The target was a CYTH domain-containing protein: MKFTVMERFVLSSILPAEESFATLKLVRKAKENLSFNDIENQKLNIRQDGEQVIWDMQAAIEVDKNAAEVELGDTVTQLVVEALKKLDSEKKLKDEHFSLFEKFCI

The starting nanobody, numbered sequentially along its chain, was: QWQLVESGGGLVQAGGSLRLSCTASGFTFSPYPMAWYRQTAGNEREWVAFIIGDVNTFYAKSVKGRFTISRDNAKNTVYLQMNSLKPEDTAVYYCATLTSLSGSRISPDYWGQGTPVTVSS

Computed backbone of the complex, before any changes:
Amino acid sequence: MKFTVMERFVLSSILPAEESFATLKLVRKAKENLSFNDIENQKLNIRQDGEQVIWDMQAAIEVDKNAAEVELGDTVTQLVVEALKKLDSEKKLKDEHFSLFEKFCI
Amino acid sequence: QWQLVESGGGLVQAGGSLRLSCTASGFTFSPYPMAWYRQTAGNEREWVAFIIGDVNTFYAKSVKGRFTISRDNAKNTVYLQMNSLKPEDTAVYYCATLTSLSGSRISPDYWGQGTPVTVSS
Repeated sequence: MKFTVMERFVLSSILPAEESFATLKLVRKAKENLSFNDIENQKLNIRQDGEQVIWDMQAAIEVDKNAAEVELGDTVTQLVVEALKKLDSEKKLKDEHFSLFEKFCI
Repeated sequence: QWQLVESGGGLVQAGGSLRLSCTASGFTFSPYPMAWYRQTAGNEREWVAFIIGDVNTFYAKSVKGRFTISRDNAKNTVYLQMNSLKPEDTAVYYCATLTSLSGSRISPDYWGQGTPVTVSS
């Protein structure tokens, strides 16, 4: 599955930090596969605007076009589904979750 | 109630190294992206690095290759390893939580009190 720059940020944030050792090993591998390599980081031109950290939307579109396939596996996929459904049930979904909710829960 | 406390700053010679720590209390660290900023007198805070999760790291151009951000969620602590320090790295260093992610931007919400770093030539 391919993910946008925003989706990679969100997935890295919502995956659990506390689980069994076996599960955390899979989660860690998934987070590594979602991280940006040096070429992607250079293209994004992550920088400040005032105190905010920003990146170029046009650069993000180019990174998205060249994004590698990421295999999450069944265990990590289920954790993503559970995290998104929990946010939905608590009425805490935000715009940044929307595309992932469509990909994983619809 | 949310508190971020930086430590590890000090005086160091150019070319030296320092490791900064930032420990959170009053909240659980793990869902939030964390960042380091720095500030010199009369200037706005400058972003240095941020981390999402425990492995997804980003750096300002001026520090890339010299500084490393990391975190230990079990200890509610984020670190900044600063190597090959230069006089222009002299600043007060702040950690911050980044809780607002929207569009192509992410924003700091909570700040520590800062830890001063002086790099002598």

All structures and binding effects here were predicted by a model, and experiments might show otherwise.

The first design combined the binder mutations p.Val55Asp and p.Ile106Gly and was predicted to weaken binding, so the starting sequence remained the baseline. In CDR2, Val55 had rested against target Glu32, where an aspartate risked charge repulsion. In CDR3, Ile106 had packed against target Val53 and Trp55, which glycine has no side chain to do. The complex could not be modelled reliably, and either mutation may have been responsible.

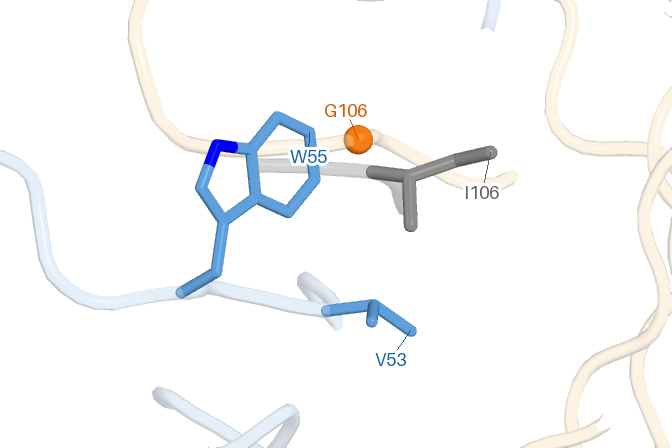
The site of p.Ile106Gly, with the old side chain in gray, the new residue in orange, and target Val53 and Trp55 in blue. In every panel, a dashed line is a polar contact in that particular model; the description keeps to bonds found in a majority of the models.

Pairing p.Ser107Asn with p.Pro108Arg in CDR3 was predicted to diminish binding. Ser107 had hydrogen-bonded to target Gln52, and Pro108 had lain against target Glu51. Arginine might seem a natural partner for that glutamate, but removing proline may have loosened the loop. No dependable structure emerged to test this idea.

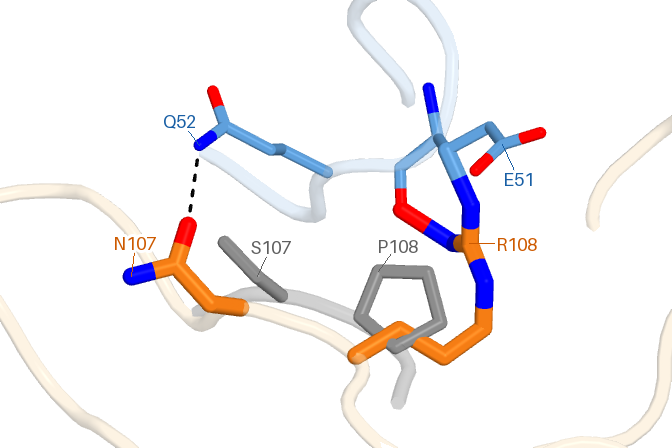
Mutations p.Pro108Arg and p.Ser107Asn beside target Glu51 and Gln52.

The CDR2 mutations p.Phe50Arg and p.Val55Lys were together predicted to be damaging. Phe50 had sat against target Phe9, Ile46 and Val53, a hydrophobic patch probably ill suited to a charged side chain. Any attraction between Lys55 and target Glu32 remained speculative, since the binder's placement was uncertain.

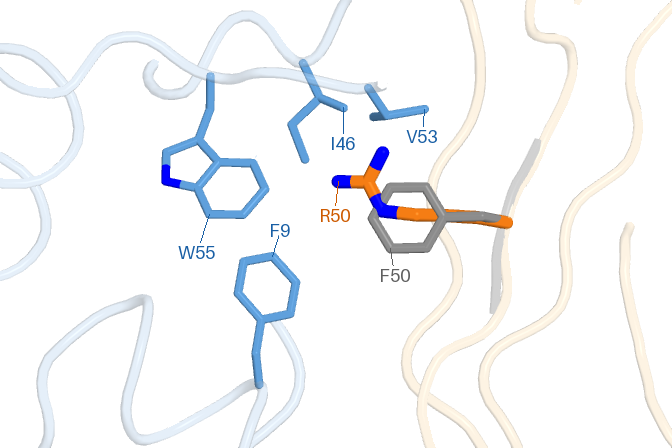
Mutation p.Phe50Arg, overlaid on the baseline pose, with target Phe9, Ile46, Val53 and Trp55.

On its own, p.Ile106Leu was predicted to strengthen binding, and this design became the baseline. Leucine kept the backbone-to-backbone hydrogen bond with target Val53 and the packing against target Trp55. It gave up packing against Val53, however, and binder Ser104 lost one hydrogen bond to the Trp55 backbone. The contacts therefore did not explain the gain.

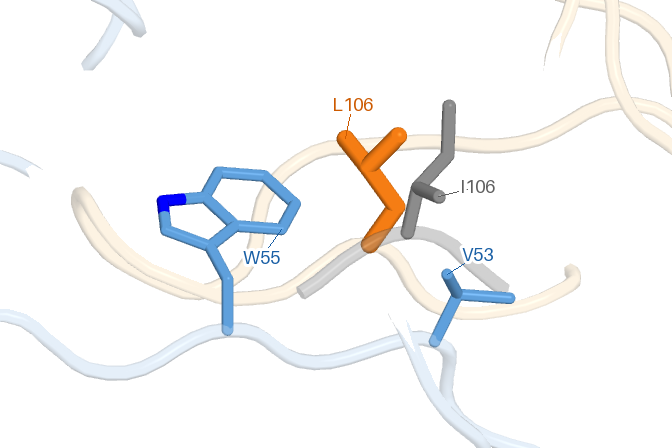
Mutation p.Ile106Leu next to target Val53 and Trp55.

The same substitution in CDR2, p.Ile52Leu, was predicted to weaken binding. Ile52 had touched target Phe9, Ser12 and Ser13, whereas leucine no longer reached Ser13. Binder Phe50 picked up a contact with Phe9, apparently without compensating. The branching of isoleucine may have fitted this helical surface more closely.

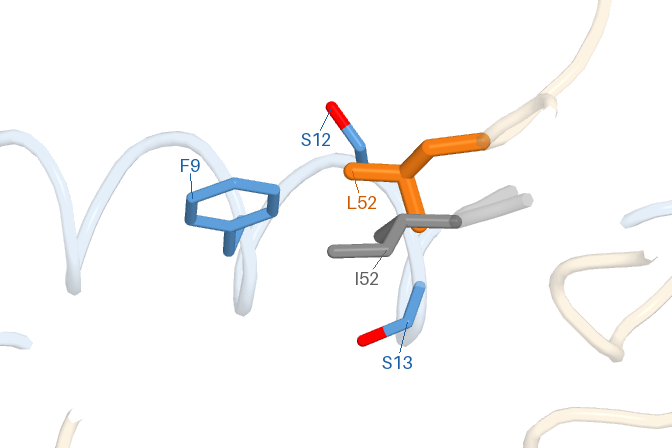
Mutation p.Ile52Leu among target Phe9, Ser12 and Ser13.

In CDR3, p.Ser104Tyr was predicted to be tolerated, with binding about unchanged, and was not carried forward. The backbone hydrogen bond with target Trp55 survived, while side-chain packing moved from Trp55 to target Met57 and Ala60. Binder Arg105 also stopped packing against target Gln52, so gains and losses may have cancelled.

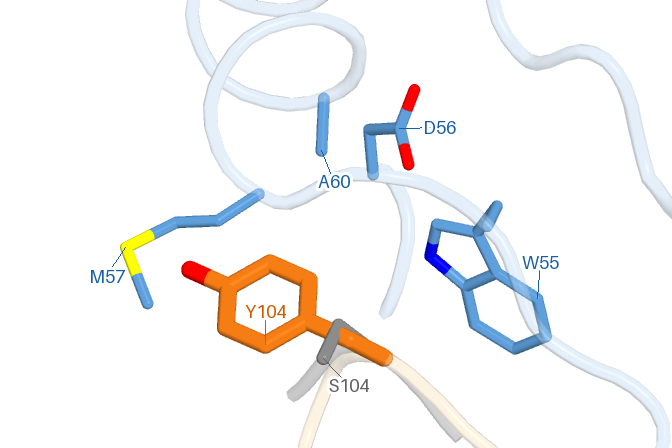
Mutation p.Ser104Tyr with target Trp55, Asp56, Met57 and Ala60.

The design carrying p.Phe58Ser was predicted to diminish binding. This CDR2 phenylalanine had spanned target Phe9, Phe36, Asn41 and Ile46. No trustworthy pose was obtained, but a small polar serine would probably have left that largely hydrophobic surface uncovered.

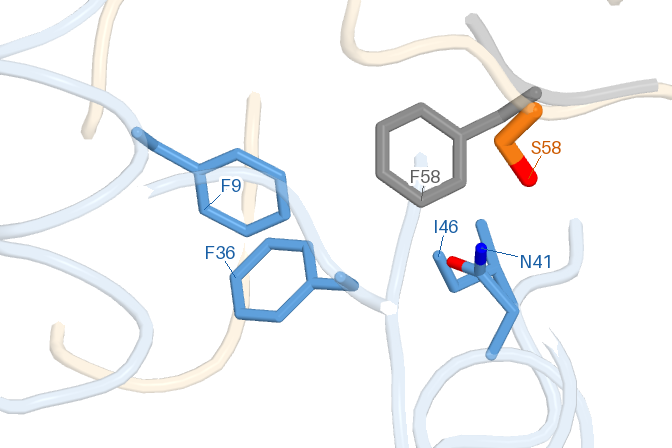
Mutation p.Phe58Ser amid target Phe9, Phe36, Asn41 and Ile46.

Combining p.Phe58Met with p.Gly103Ile was predicted to weaken binding. Methionine retained the ring's other partners but lost target Phe9. In CDR3, where glycine had only grazed the target, Ile103 packed against target Met57 and made a backbone hydrogen bond to target Trp55. Elsewhere, binder Asp54 gained a salt bridge to target Arg28, and binder Asn56 lost its hydrogen bond to target Ser12. A preference for an aromatic ring at position 58 would fit both this result and the serine one, although the methionine was not tested alone.

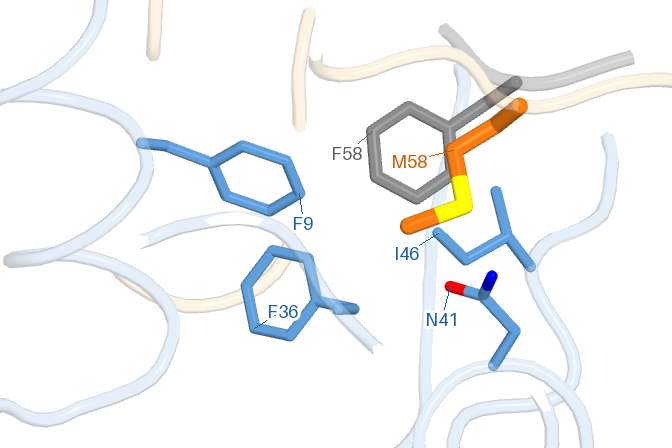
Mutation p.Phe58Met with target Phe9, Phe36, Asn41 and Ile46.

Together, p.Val55Ser and p.Ser104Gly were predicted to be damaging. In the baseline, Val55 had leaned on target Lys31, which serine scarcely reached. Gly104 preserved the backbone hydrogen bond with target Trp55 but not the packing, and binder Arg105 lost its packing against target Gln52. Shrinking both side chains plausibly cost contact and offered nothing in return.

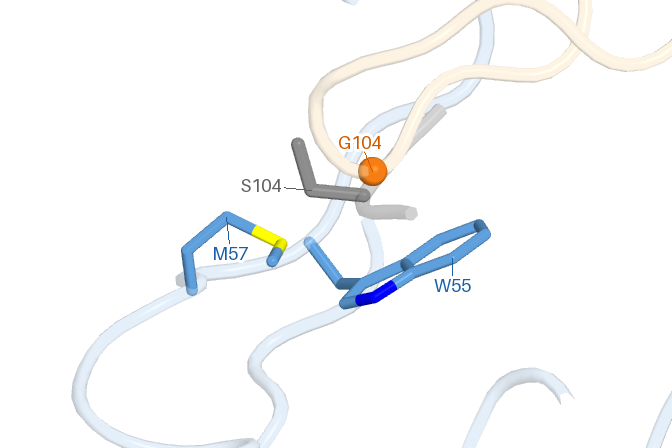
Mutation p.Ser104Gly near target Trp55 and Met57.

A design with p.Phe50Val and p.Ser104Trp was predicted to weaken binding greatly and could not be placed on the target with confidence. Valine may have been too short to replace the ring against target Ile46 and Val53, and tryptophan may have crowded target Trp55. The earlier tolerance of tyrosine at position 104 cast more suspicion on the valine, without settling the matter.

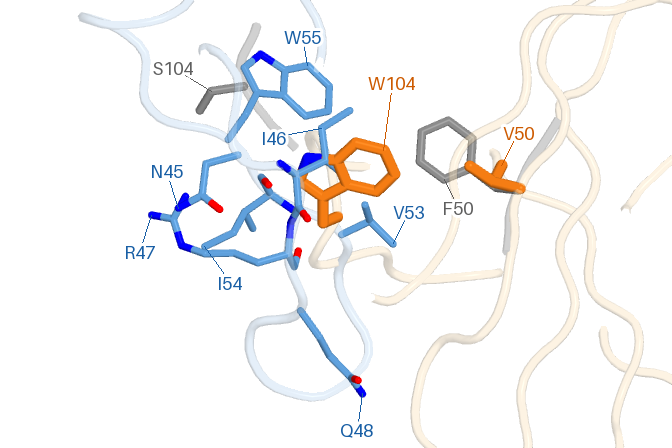
Mutations p.Ser104Trp and p.Phe50Val, superimposed on the baseline pose, with target residues including Ile46, Val53 and Trp55.

The CDR2 pair p.Asp54Trp and p.Asn56Tyr was predicted to be severely damaging. Asp54 had formed a salt bridge with target Lys31, while Asn56 had hydrogen-bonded to target Ser12 and touched target Ser35. The lost charge, the added bulk or both could have been at fault, but the new geometry was unresolved.

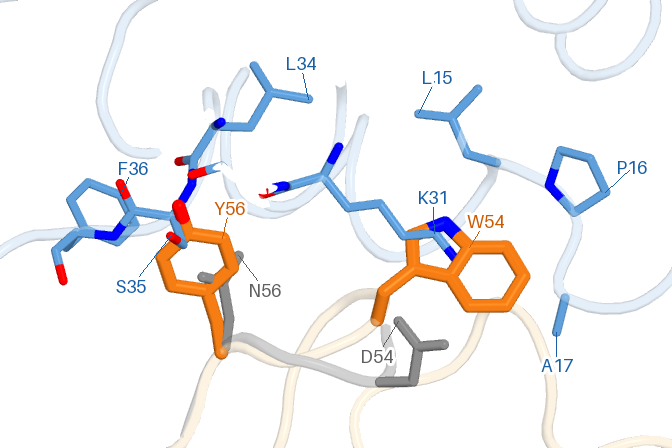
Mutations p.Asn56Tyr and p.Asp54Trp, overlaid on the baseline pose, with target residues including Lys31, Glu32, Ser35 and Phe36.

Introducing p.Ser30Arg and p.Pro108Glu was predicted to diminish binding sharply. Ser30 in CDR1 had only brushed target Ser13, whereas Pro108 had packed against target Glu51. A glutamate there could have repelled Glu51 and, like the earlier arginine, removed proline's restraint on the loop. Without a reliable pose, a cost from Arg30 could not be excluded.

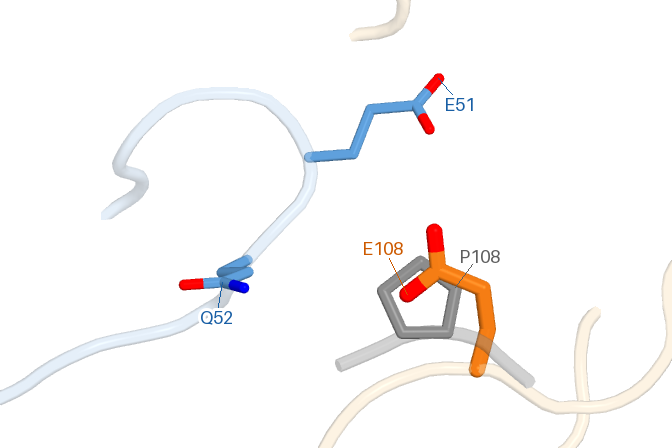
Mutation p.Pro108Glu, laid over the baseline pose, beside target Glu51 and Gln52.

The combination of p.Asn56Asp and p.Ser107Trp was predicted to weaken binding. Aspartate replaced a neutral amide with a charge near target Ser12 and Ser35, and tryptophan added bulk where serine had made only glancing contact with target Gln52. The modelled complex was too uncertain to show which mattered.

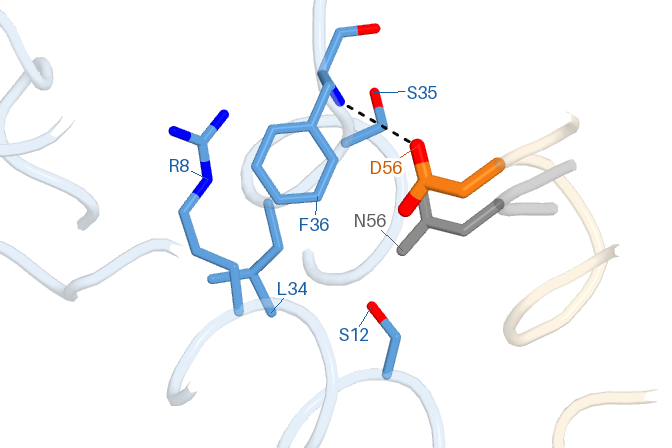
Mutation p.Asn56Asp with target Arg8, Ser12, Leu34, Ser35 and Phe36.

Pairing p.Asn56Leu with p.Ser104Gly was predicted to boost binding greatly, and both entered the baseline. Leu56 traded the hydrogen bond to target Ser12 for packing against target Phe9, Ser12, Ser35 and Phe36. Gly104 kept only its backbone bond with target Trp55, while binder Phe58 and Arg105 lost packing against target Asn41 and Gln52, respectively. Fuller hydrophobic coverage by leucine seemed the likeliest source of the gain, though neither mutation was isolated.

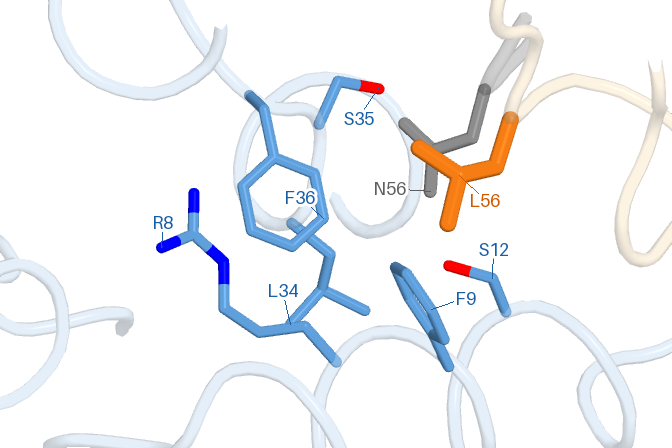
Mutation p.Asn56Leu among target Arg8, Phe9, Ser12, Leu34, Ser35 and Phe36.

Adding p.Val55Ser and p.Gly104Asn was predicted to be advantageous, and this design became the baseline. Ser55 again had little contact with target Lys31. Asn104 retained the backbone pairing with target Trp55, added a hydrogen bond to that residue's backbone, and packed against both Trp55 and target Met57. These contacts may have outweighed the loss of valine's packing.

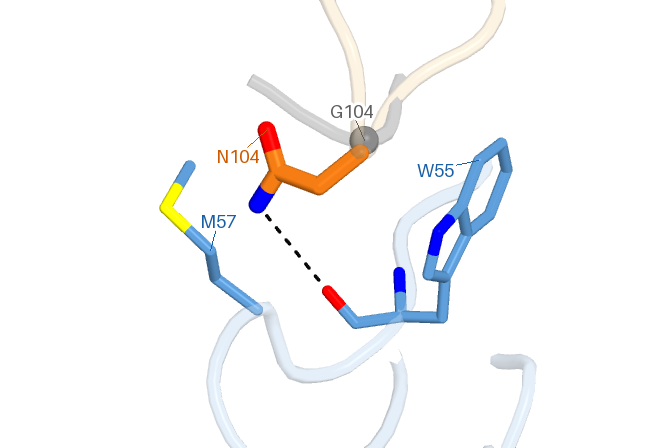
Mutation p.Gly104Asn alongside target Trp55 and Met57.

The design with p.Asp54Ser and p.Asn104Ser was predicted to weaken binding greatly. At position 54, the salt bridge to target Lys31 gave way to a hydrogen bond. Ser104 maintained the interactions with target Trp55 but fell short of target Met57. Binder Leu56 lost contact with target Ser35, while binder Leu101 gained one with target Phe9. Both designs that removed Asp54 fared very poorly, suggesting that its charge mattered, although each carried a second mutation.

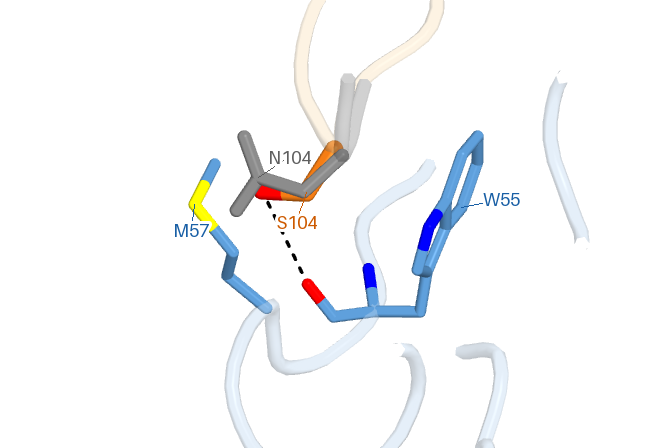
Mutation p.Asn104Ser next to target Trp55 and Met57.

The best design overall carried p.Val55Ser, p.Asn56Leu, p.Ser104Asn and p.Ile106Leu. Its interface was modelled with confidence, and together these mutations were predicted to strengthen binding greatly over the start: QWQLVESGGGLVQAGGSLRLSCTASGFTFSPYPMAWYRQTAGNEREWVAFIIGDSLTFYAKSVKGRFTISRDNAKNTVYLQMNSLKPEDTAVYYCATLTSLSGNRLSPDYWGQGTPVTVSS

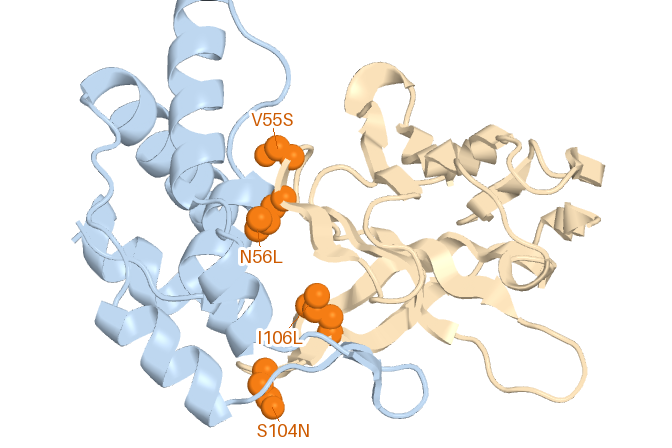
The whole final complex, with the target in pale blue, the binder in pale orange, and side chains that differ from the start as orange spheres.

Overall, the predictions favored a binder that covered target Phe9, Phe36, Ile46 and Val53 with hydrophobic CDR2 side chains: aromatic rings at 50 and 58, isoleucine at 52 and leucine at 56. Next to these, they favored an acidic residue at 54 facing target Lys31. In CDR3, the preferred arrangement paired the backbone with target Val53 and Trp55, using leucine at 106 and, at 104, an asparagine able both to hydrogen-bond and to reach target Met57. Binder Pro108 stayed against target Glu51. Framework residues Tyr37, Arg45 and Trp111 also engaged that glutamate, and framework Trp47 lay along target Ile46 to Gln48, but these framework positions were never varied.

The predictions argued most directly against serine at 58 and leucine at 52. On the less certain evidence of paired mutations, they also disfavored a charged or small residue at 50, loss of the charge at 54, aspartate or tyrosine at 56, glycine at 106 and replacement of Pro108.